# Antibody Fv design against a DUF1488 protein

The target is a DUF1488 domain-containing protein from Ancylobacter.

Target sequence: MVLHHSAMPADDLPDSREIRFRLRGDKDLITCLVGWDVLDRLGDSEAASRADRLARFEEHRTGIEAAAMRKIDTSGAPDGVLRLKAADILQQ

Starting Fv, heavy (HC) and light (LC) chains, each numbered sequentially: VH: EVQLQESGAELVRPGTSVKMSCKAAGYTFTAYGIGWVKQRPGHGLEWIGDILPANGVTNYNEKFKGKATLTADTSSSTAYMQLSSLTSEDSALYYCARIDPELGYSFGYWGQGTLVTVSA VL: DIVMTQSPASLSASVGETVTITCRASENIVNKLTWYQQKQGKSPQLLVYNAKNLGEGVPSRFSGSGSGTQFSLKINSLQPEDFGSYYCQHNLLYPFTFGTGTKLEIK

Modelled complex:
């Protein structure tokens, strides 16, 4: 499956404490979710605001998207949703 | 060629509603988001909100919640904005624009604008 | 909301001069800043996206710089077609607010 950037920017979801971004396949949109806790670990601190959290996401976006693409390749995205865990992004 | 054709100017009375259209051509309508922007003389540009026609999901500037309603019709490749409970503050030029992921989610293509005049 | 402040509000310059317009964000927006040009009576047009990347067909005399909270648009060797209004906009956190605008007038 060839994946592209989503049609819309990433968004911070306070109710679920996640950041949502989407990847676009040939015929599908895949909703990707990364928890606030993962972003806090990437920055080694709790984000001070929603803007700081999205800024941190944007600073790490290439790595987060690459991790999402790898996970889709190995495990698929049932129901068009992928949840990223710290292990998916922070591997060495 | 990407084109966004907006509907014609509207002269309307306070307290009424108006619905304007933004017809897309030259690209796959469902592959891109559409944003809406207000321009009043002396007030610059204001971001109203956006919509992804593929799934109908909207995002609104809180200032325009309850004022603006964004919809899209994928069968006609047309996005719509309805403004309700019109006042003189709503007299403005209203643009639609395509959100371009390859341009950092900037507005890469703009409609020509719909002039709304609210007059007693 | 992230507030975008442009400076100056208006600017007069002669053809051939170099001008710089600034934009400040109230919070860190990384590089999520766009510059638009609006000529009188026309729709806005994209000039620069992601702070530094020129849009399609934009002359190389335009350049964007900055990151975080401080951004600039530079116009080298000003041409008659460059006068009009310039707006910055961020697209980091909804709502995606515009700057206050800069009107560039030719002397």
């Amino acid at each position: 499956m060839v994946l592209h950037h989503s049609a819309m920017p990433a968004d911070d979801l306070p109710d679920s404490r996640e950041i949502r971004f989407r990847l676009r396949g040939d015929k599908d949109l895949i909703t990707c979710l990364v928890g606030w806790d993962v972003l806090d670990r990437l920055g080694d601190s709790e984000a001070a605001s929603r803007a700081d959290r999205l800024a941190r996401f944007e600073e790490h976006r290439t790595g987060i998207e690459a991790a999402a693409m790898r996970k889709i390749d190995t495990s698929g995205a049932p129901d068009g949703v992928l949840r990223l865990k710290a292990a998916d992004i922070l591997q060495q | 060629e990407v084109q966004l054709q907006e509907s014609g100017a509207e002269l309307v009375r306070p307290g009424t509603s108006v619905k304007m259209s933004c017809k897309a051509a030259g690209y796959t309508f469902t592959a891109y988001g559409i944003g809406w922007v207000k321009q009043r003389p002396g007030h610059g540009l204001e971001w109203i909100g956006d919509i992804l026609p593929a799934n109908g999901v909207t995002n609104y500037n809180e200032k325009f919640k309850g004022k603006a309603t964004l919809t899209a019709d994928t069968s006609s490749s047309t996005a719509y904005m309805q403004l309700s409970s019109l006042t003189s503050e709503d007299s403005a030029l209203y643009y639609c624009a395509r959100i371009d992921p390859e341009l950092g989610y900037s507005f890469g293509y703009w409609g020509q604008g719909t002039l709304v005049t609210v007059s007693a | 909301d992230i507030v975008m402040t442009q400076s100056p509000a208006s600017l007069s310059a002669s053809v051939g001069e170099t001008v710089t317009i600034t934009c400040r964000a109230s919070e860190n927006i990384v590089n999520k800043l766009t510059w638009y040009q609006q000529k009188q009576g026309k729709s806005p047009q994209l000039l620069v996206y992601n702070a530094k990347n020129l849009g399609e067909g934009v002359p190389s005399r335009f350049s964007g710089s900055g990151s975080g909270t401080q951004f600039s648009l530079k116009i080298n060797s000003l041409q008659p077609e460059d006068f009009g209004s310039y707006y910055c906009q961020h697209n980091l956190l909804y709502p995606f607010t515009f700057g206050t605008g800069t009107k560039l007038e030719i002397k």

All structures and binding outcomes here are computed predictions, not measurements.

## The contacts around target M8 and A51–E58

The first variant of the starting design, which serves as the reference, is HC L52->Q/HC I99->L. Both original side chains rest against target M8. With these substitutions, predicted binding drops sharply, and the model cannot place the antibody reliably. Added polarity or altered branching may disturb the fit around the methionine.

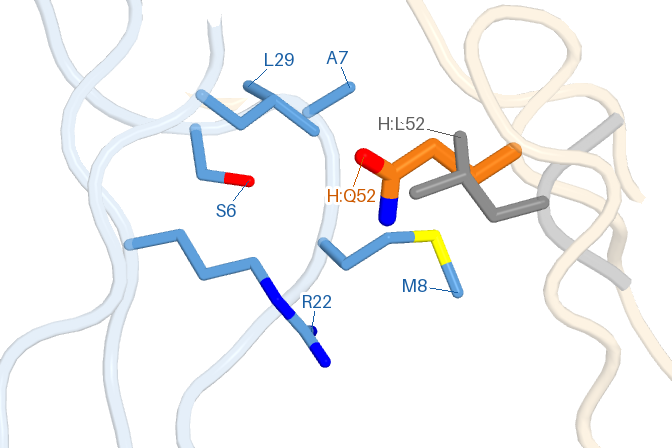
HC L52->Q near target M8, R22 and L29, with the old side chain gray, the new one orange and target residues blue. In every panel, a dashed line is a polar contact in that particular model; a bond that most other predictions lack is treated as absent in the text.

HC G33->Y/LC L92->I changes a glycine that grazes target A7 and M8, and a leucine lying against target A51, L54 and A55. This variant is predicted to bind much worse, with no dependable pose. The tyrosine may lack room, or the beta-branched isoleucine may fit the target helix poorly.

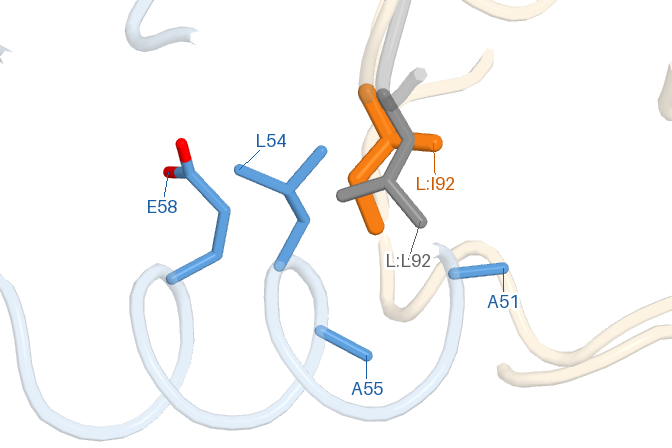
LC L92->I, laid onto the earlier design's pose, near target A51, L54, A55 and E58.

In HC Y32->R/LC F96->Y, the original tyrosine brushes target A7 and the phenylalanine meets target P9. Predicted recognition is far poorer than in the reference, and the binding mode is uncertain. Either the new charge or the new hydroxyl could be unwelcome beside these nonpolar residues.

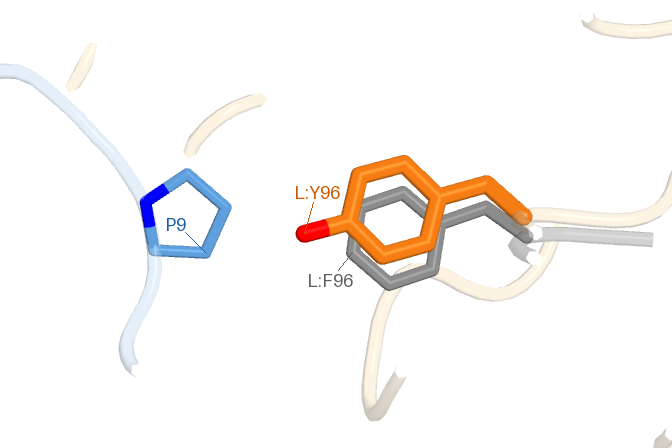
LC F96->Y beside target P9.

HC I99->M/LC L93->N alters a contact with target M8 and another with target R50, A51 and L54. Placed in the reference, the pair shifts predicted binding strongly downward and leaves no credible complex. Methionine is more flexible than isoleucine and asparagine offers little nonpolar surface, but their effects cannot be separated.

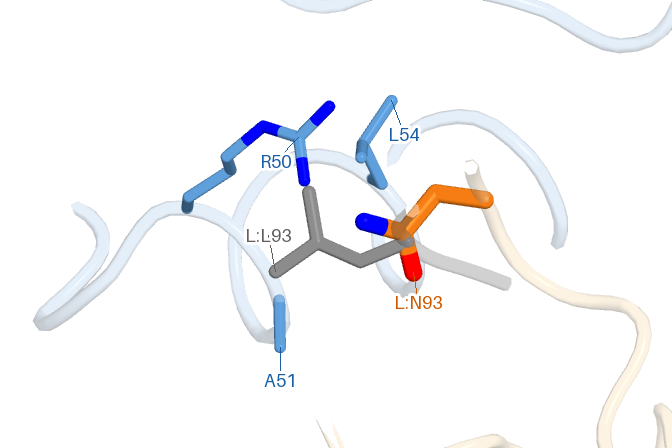
LC L93->N near target R50, A51 and L54.

HC I99->V/LC L92->F shrinks a residue touching target M8 and enlarges one touching target A51, L54 and A55. Predicted binding falls steeply, again without a settled pose. A gap at the first site or crowding at the second is plausible.

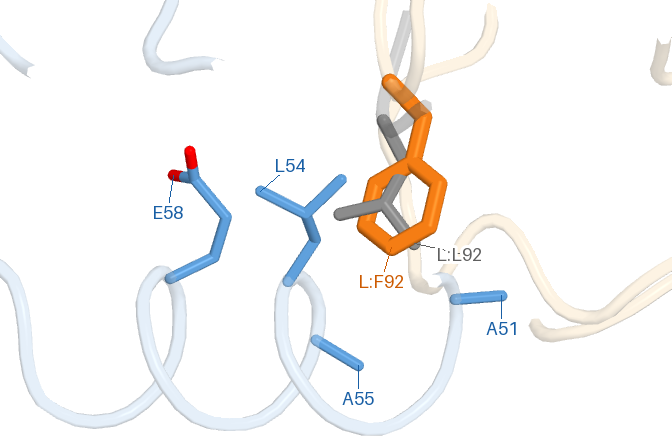
LC L92->F near target A51, L54, A55 and E58.

HC L52->Y/LC K32->H puts rings in place of the leucine on target M8 and the lysine on target E58. The variant is expected to bind much worse, and its placement is unreliable. Tyrosine may be too bulky, while the shorter, mostly neutral histidine is probably a weaker partner for glutamate.

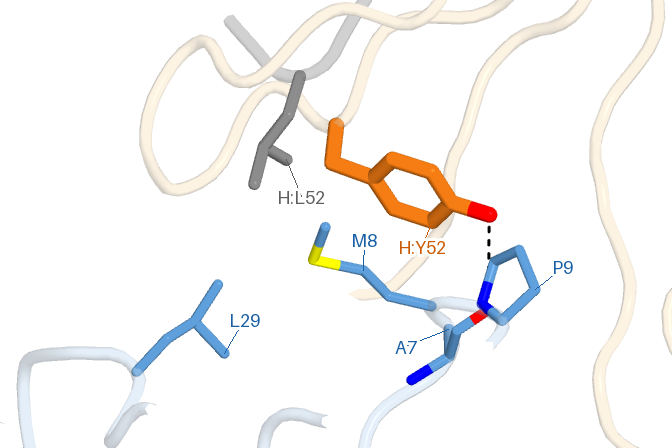
HC L52->Y near target A7, M8, P9 and L29.

HC G33->P/HC L52->A replaces the glycine skimming target A7 and M8 and the leucine resting on M8. Modelled recognition is far below that of the reference, and no trustworthy pose emerges. Proline could strain CDR-H1, and alanine gives up most of the leucine's contact surface.

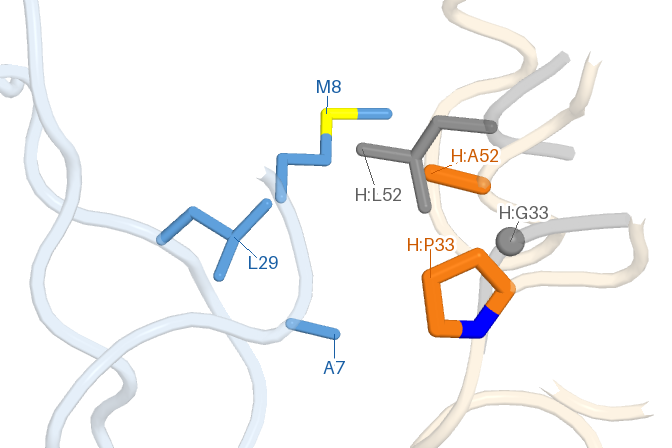
HC G33->P/HC L52->A near target A7, M8 and L29.

## Target R22 and R24, and the CDR-L1 edge

HC A31->Y enlarges a CDR-H1 residue that only just reaches target A7 and R24. This substitution shifts predicted binding favorably, and the variant becomes the reference. The tyrosine lies against target R24, hydrogen-bonds to it through its own backbone, and also bonds to the backbone of target D26. The added surface probably outweighs the loss of a hydrogen bond between LC E27 and target S49.

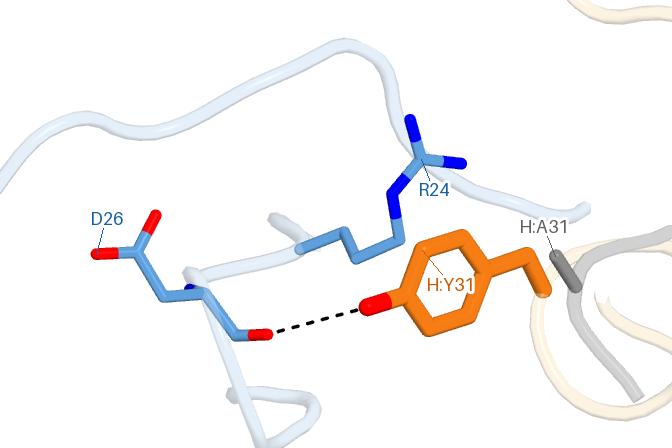
HC A31->Y beside target R24 and D26.

LC V30->P changes a residue in contact with target A55. Predicted binding stays about where it is, so the reference keeps valine. Proline touches the same alanine, suggesting that either compact side chain can serve here.

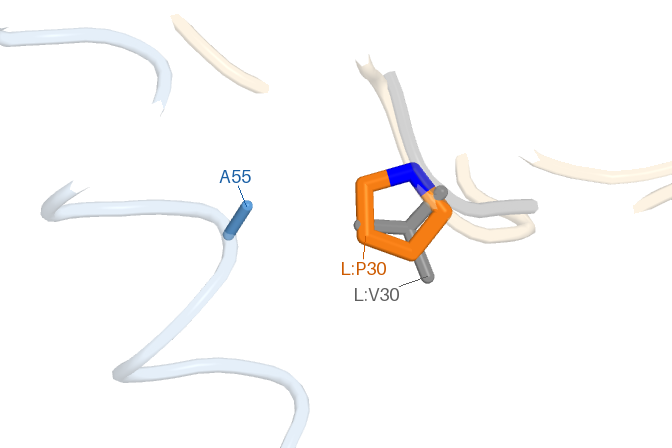
LC V30->P beside target A55.

HC N55->D/LC N91->Q alters one asparagine that grazes target R22 and another with no lasting target contact. The variant is predicted to bind better, and both substitutions enter the reference. HC D55 forms a salt bridge with target R22, while LC Q91 still makes no consistent contact. The charge pair is the likelier explanation, although neither change is tested alone.

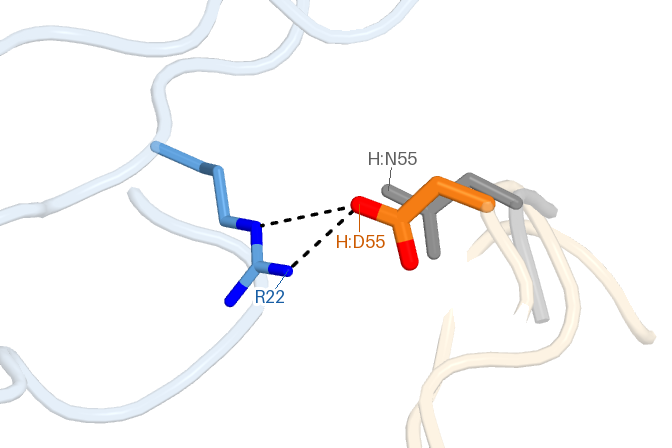
HC N55->D beside target R22.

## The heavy-chain loops and CDR-L3

HC L52->N/LC V30->S makes two hydrophobic positions polar. The leucine now touches target M8, R22 and L29, and the valine touches target A55. Predicted recognition is poorer than in the reference, which stands. LC S30 still meets A55, but HC N52 keeps only M8, and HC Y105 no longer rests on target S6. The smaller contact area is a likely cause.

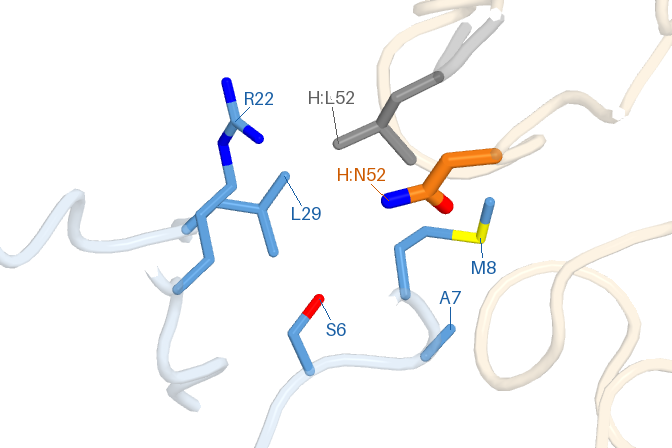
HC L52->N near target M8, R22 and L29.

HC L52->V/LC L93->F shortens that same leucine and enlarges the one on target R50, A51 and L54. The pair moves predicted binding sharply downward and is dropped. LC F93 retains all three partners and HC Y105 gains target R61, but HC V52 loses target R22 and L29. Insufficient reach at HC 52 may again matter, though the new ring could also fit badly.

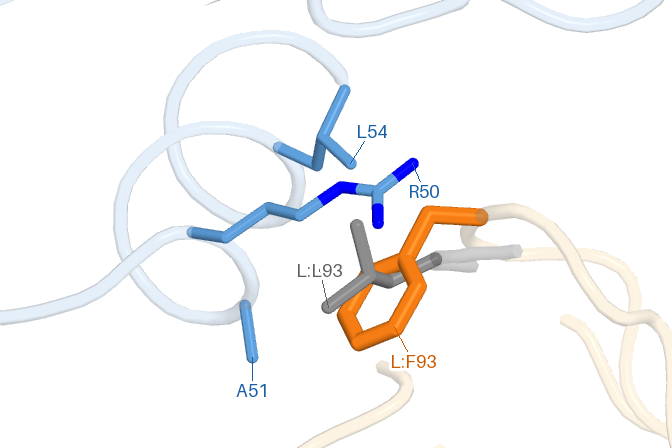
LC L93->F near target R50, A51 and L54.

HC Y31->F/HC I51->L removes the hydroxyl from the ring on target R24 and reshapes a residue at the fringe of target M8. Expected binding is essentially unchanged, and neither substitution is kept. Both contacts persist, which suggests that the ring matters more than the hydroxyl at HC 31.

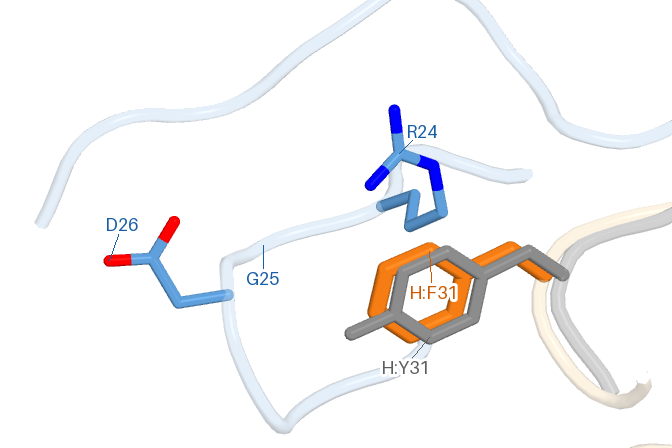
HC Y31->F near target R24, G25 and D26.

HC D50->W/HC Y105->F replaces an aspartate against target M8 and a tyrosine that touches target S6, M8 and P9 and hydrogen-bonds to S6. The variant is predicted to bind about as well as the reference, which stays. HC W50 covers target M8 and P9, and HC F105 meets A7, M8 and P9. The extra nonpolar contact may be offset by losing the S6 hydrogen bonds and the contact of HC L52 with target R22.

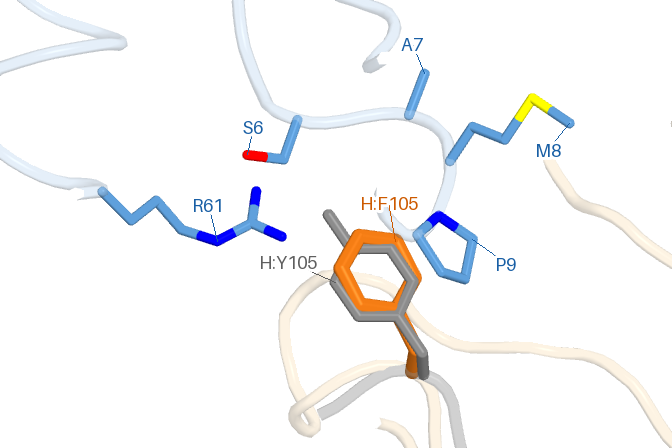
HC Y105->F, from the variant with HC D50->W, near target S6, A7, M8, P9 and R61.

HC Y105->F/LC L93->Q combines the same tyrosine substitution with a change to the leucine on target R50, A51 and L54. Predicted recognition improves, and this variant becomes the reference. LC Q93 keeps those partners and adds a hydrogen bond to the backbone of target A51. HC F105 touches target S6, M8, P9 and R61, and LC L92 gains target E58. Glutamine seems long enough to both pack and bond, but the gain belongs to the pair.

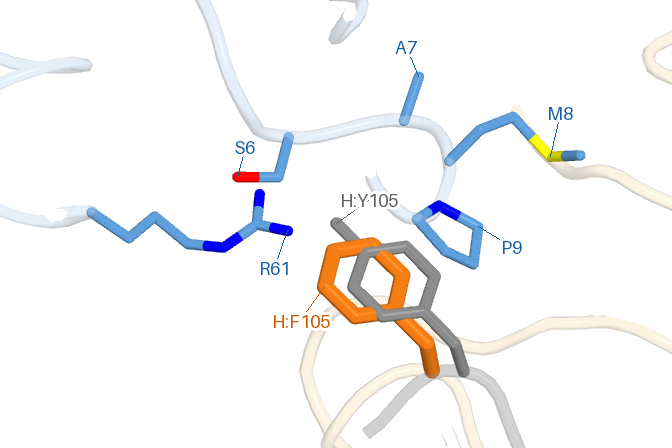
HC Y105->F, from the variant with LC L93->Q, near target S6, M8, P9 and R61.

HC F107->Y/LC Q93->W changes a residue with no persistent target contact and the glutamine bonded to target A51. In the reference, these substitutions lower predicted binding greatly and are not retained. HC Y107 still makes no regular contact, while LC W93 keeps target R50 and L54 but loses A51 altogether. The indole may be too large here, and new contacts from HC Y31 to target D26 and HC F105 to target A7 do not compensate.

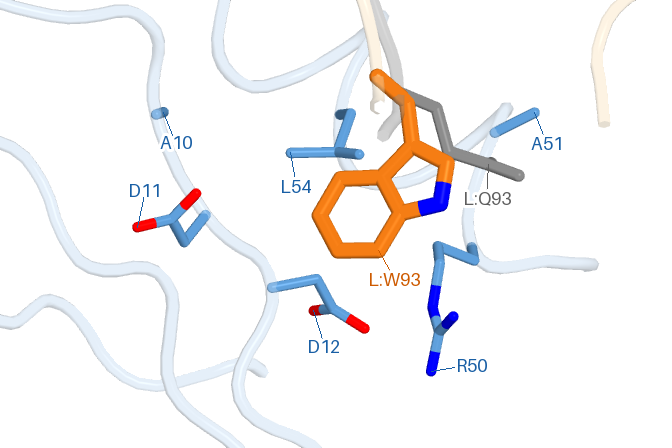
LC Q93->W near target D11, R50, A51 and L54.

HC I99->F/LC Y94->E replaces the isoleucine on target M8 and the tyrosine on target D11. Predicted binding drops heavily, so the reference holds. HC F99 reaches target M8 and P9, and HC Y31 picks up target K27. LC E94 makes a backbone hydrogen bond to target R50 but brings a negative charge close to D11. HC D55, LC L92 and LC Q93 lose target L29, E58 and L54, respectively. Repulsion, a shift caused by the bulkier ring, or both could be responsible.

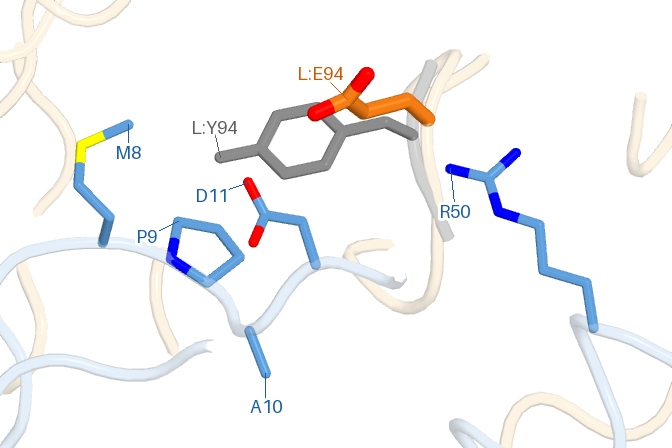
LC Y94->E near target P9, A10, D11 and R50.

HC L52->R alone replaces the leucine spanning target M8, R22 and L29. This variant is predicted to bind far worse, and the model finds no convincing arrangement. Arginine probably suits the two hydrophobic neighbors poorly and may repel R22.

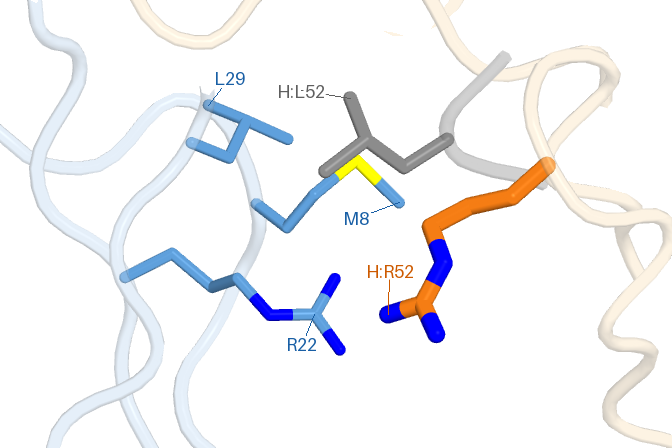
HC L52->R near target M8, R22 and L29.

## What the target wants

The best design carries HC A31->Y/HC N55->D/HC Y105->F/LC N91->Q/LC L93->Q. It has a confidently modelled interface and is predicted to bind far better than the start.

Final sequence: VH: EVQLQESGAELVRPGTSVKMSCKAAGYTFTYYGIGWVKQRPGHGLEWIGDILPADGVTNYNEKFKGKATLTADTSSSTAYMQLSSLTSEDSALYYCARIDPELGFSFGYWGQGTLVTVSA VL: DIVMTQSPASLSASVGETVTITCRASENIVNKLTWYQQKQGKSPQLLVYNAKNLGEGVPSRFSGSGSGTQFSLKINSLQPEDFGSYYCQHQLQYPFTFGTGTKLEIK

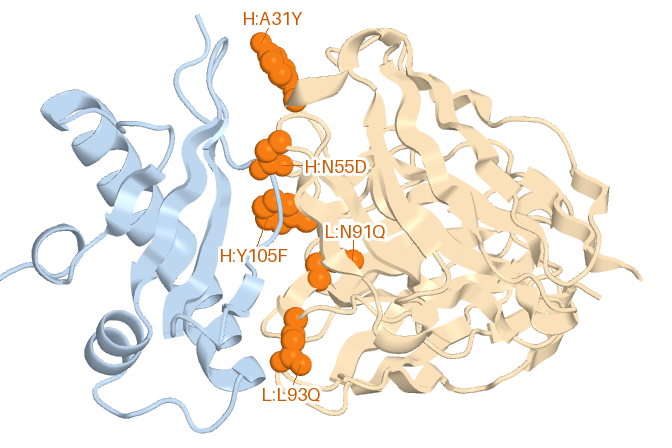
The whole final complex, with the target pale blue, the binder pale orange and side chains that differ from the start as orange spheres.

The predictions favor a close, largely nonpolar fit around target M8 and P9, supplied by HC L52, I99 and F105 and LC F96. Every variant that replaces HC L52 or I99 fares worse, although only HC L52->R is tested alone. Beside this core, they favor an aromatic ring at HC 31 against target R24 and, probably, an acid at HC 55 facing target R22.

Along the target helix, the favored arrangement has leucine at LC 92, glutamine at LC 93 bonding to the A51 backbone, and lysine at LC 32 forming a salt bridge with E58. LC 30 accepts valine or proline.

The predictions argue most directly against arginine at HC 52. With less certainty, because the changes come in pairs, they also disfavor shorter or polar residues there, bulk or proline at HC 33, large rings at LC 92 or 93, and an acid at LC 94 next to target D11.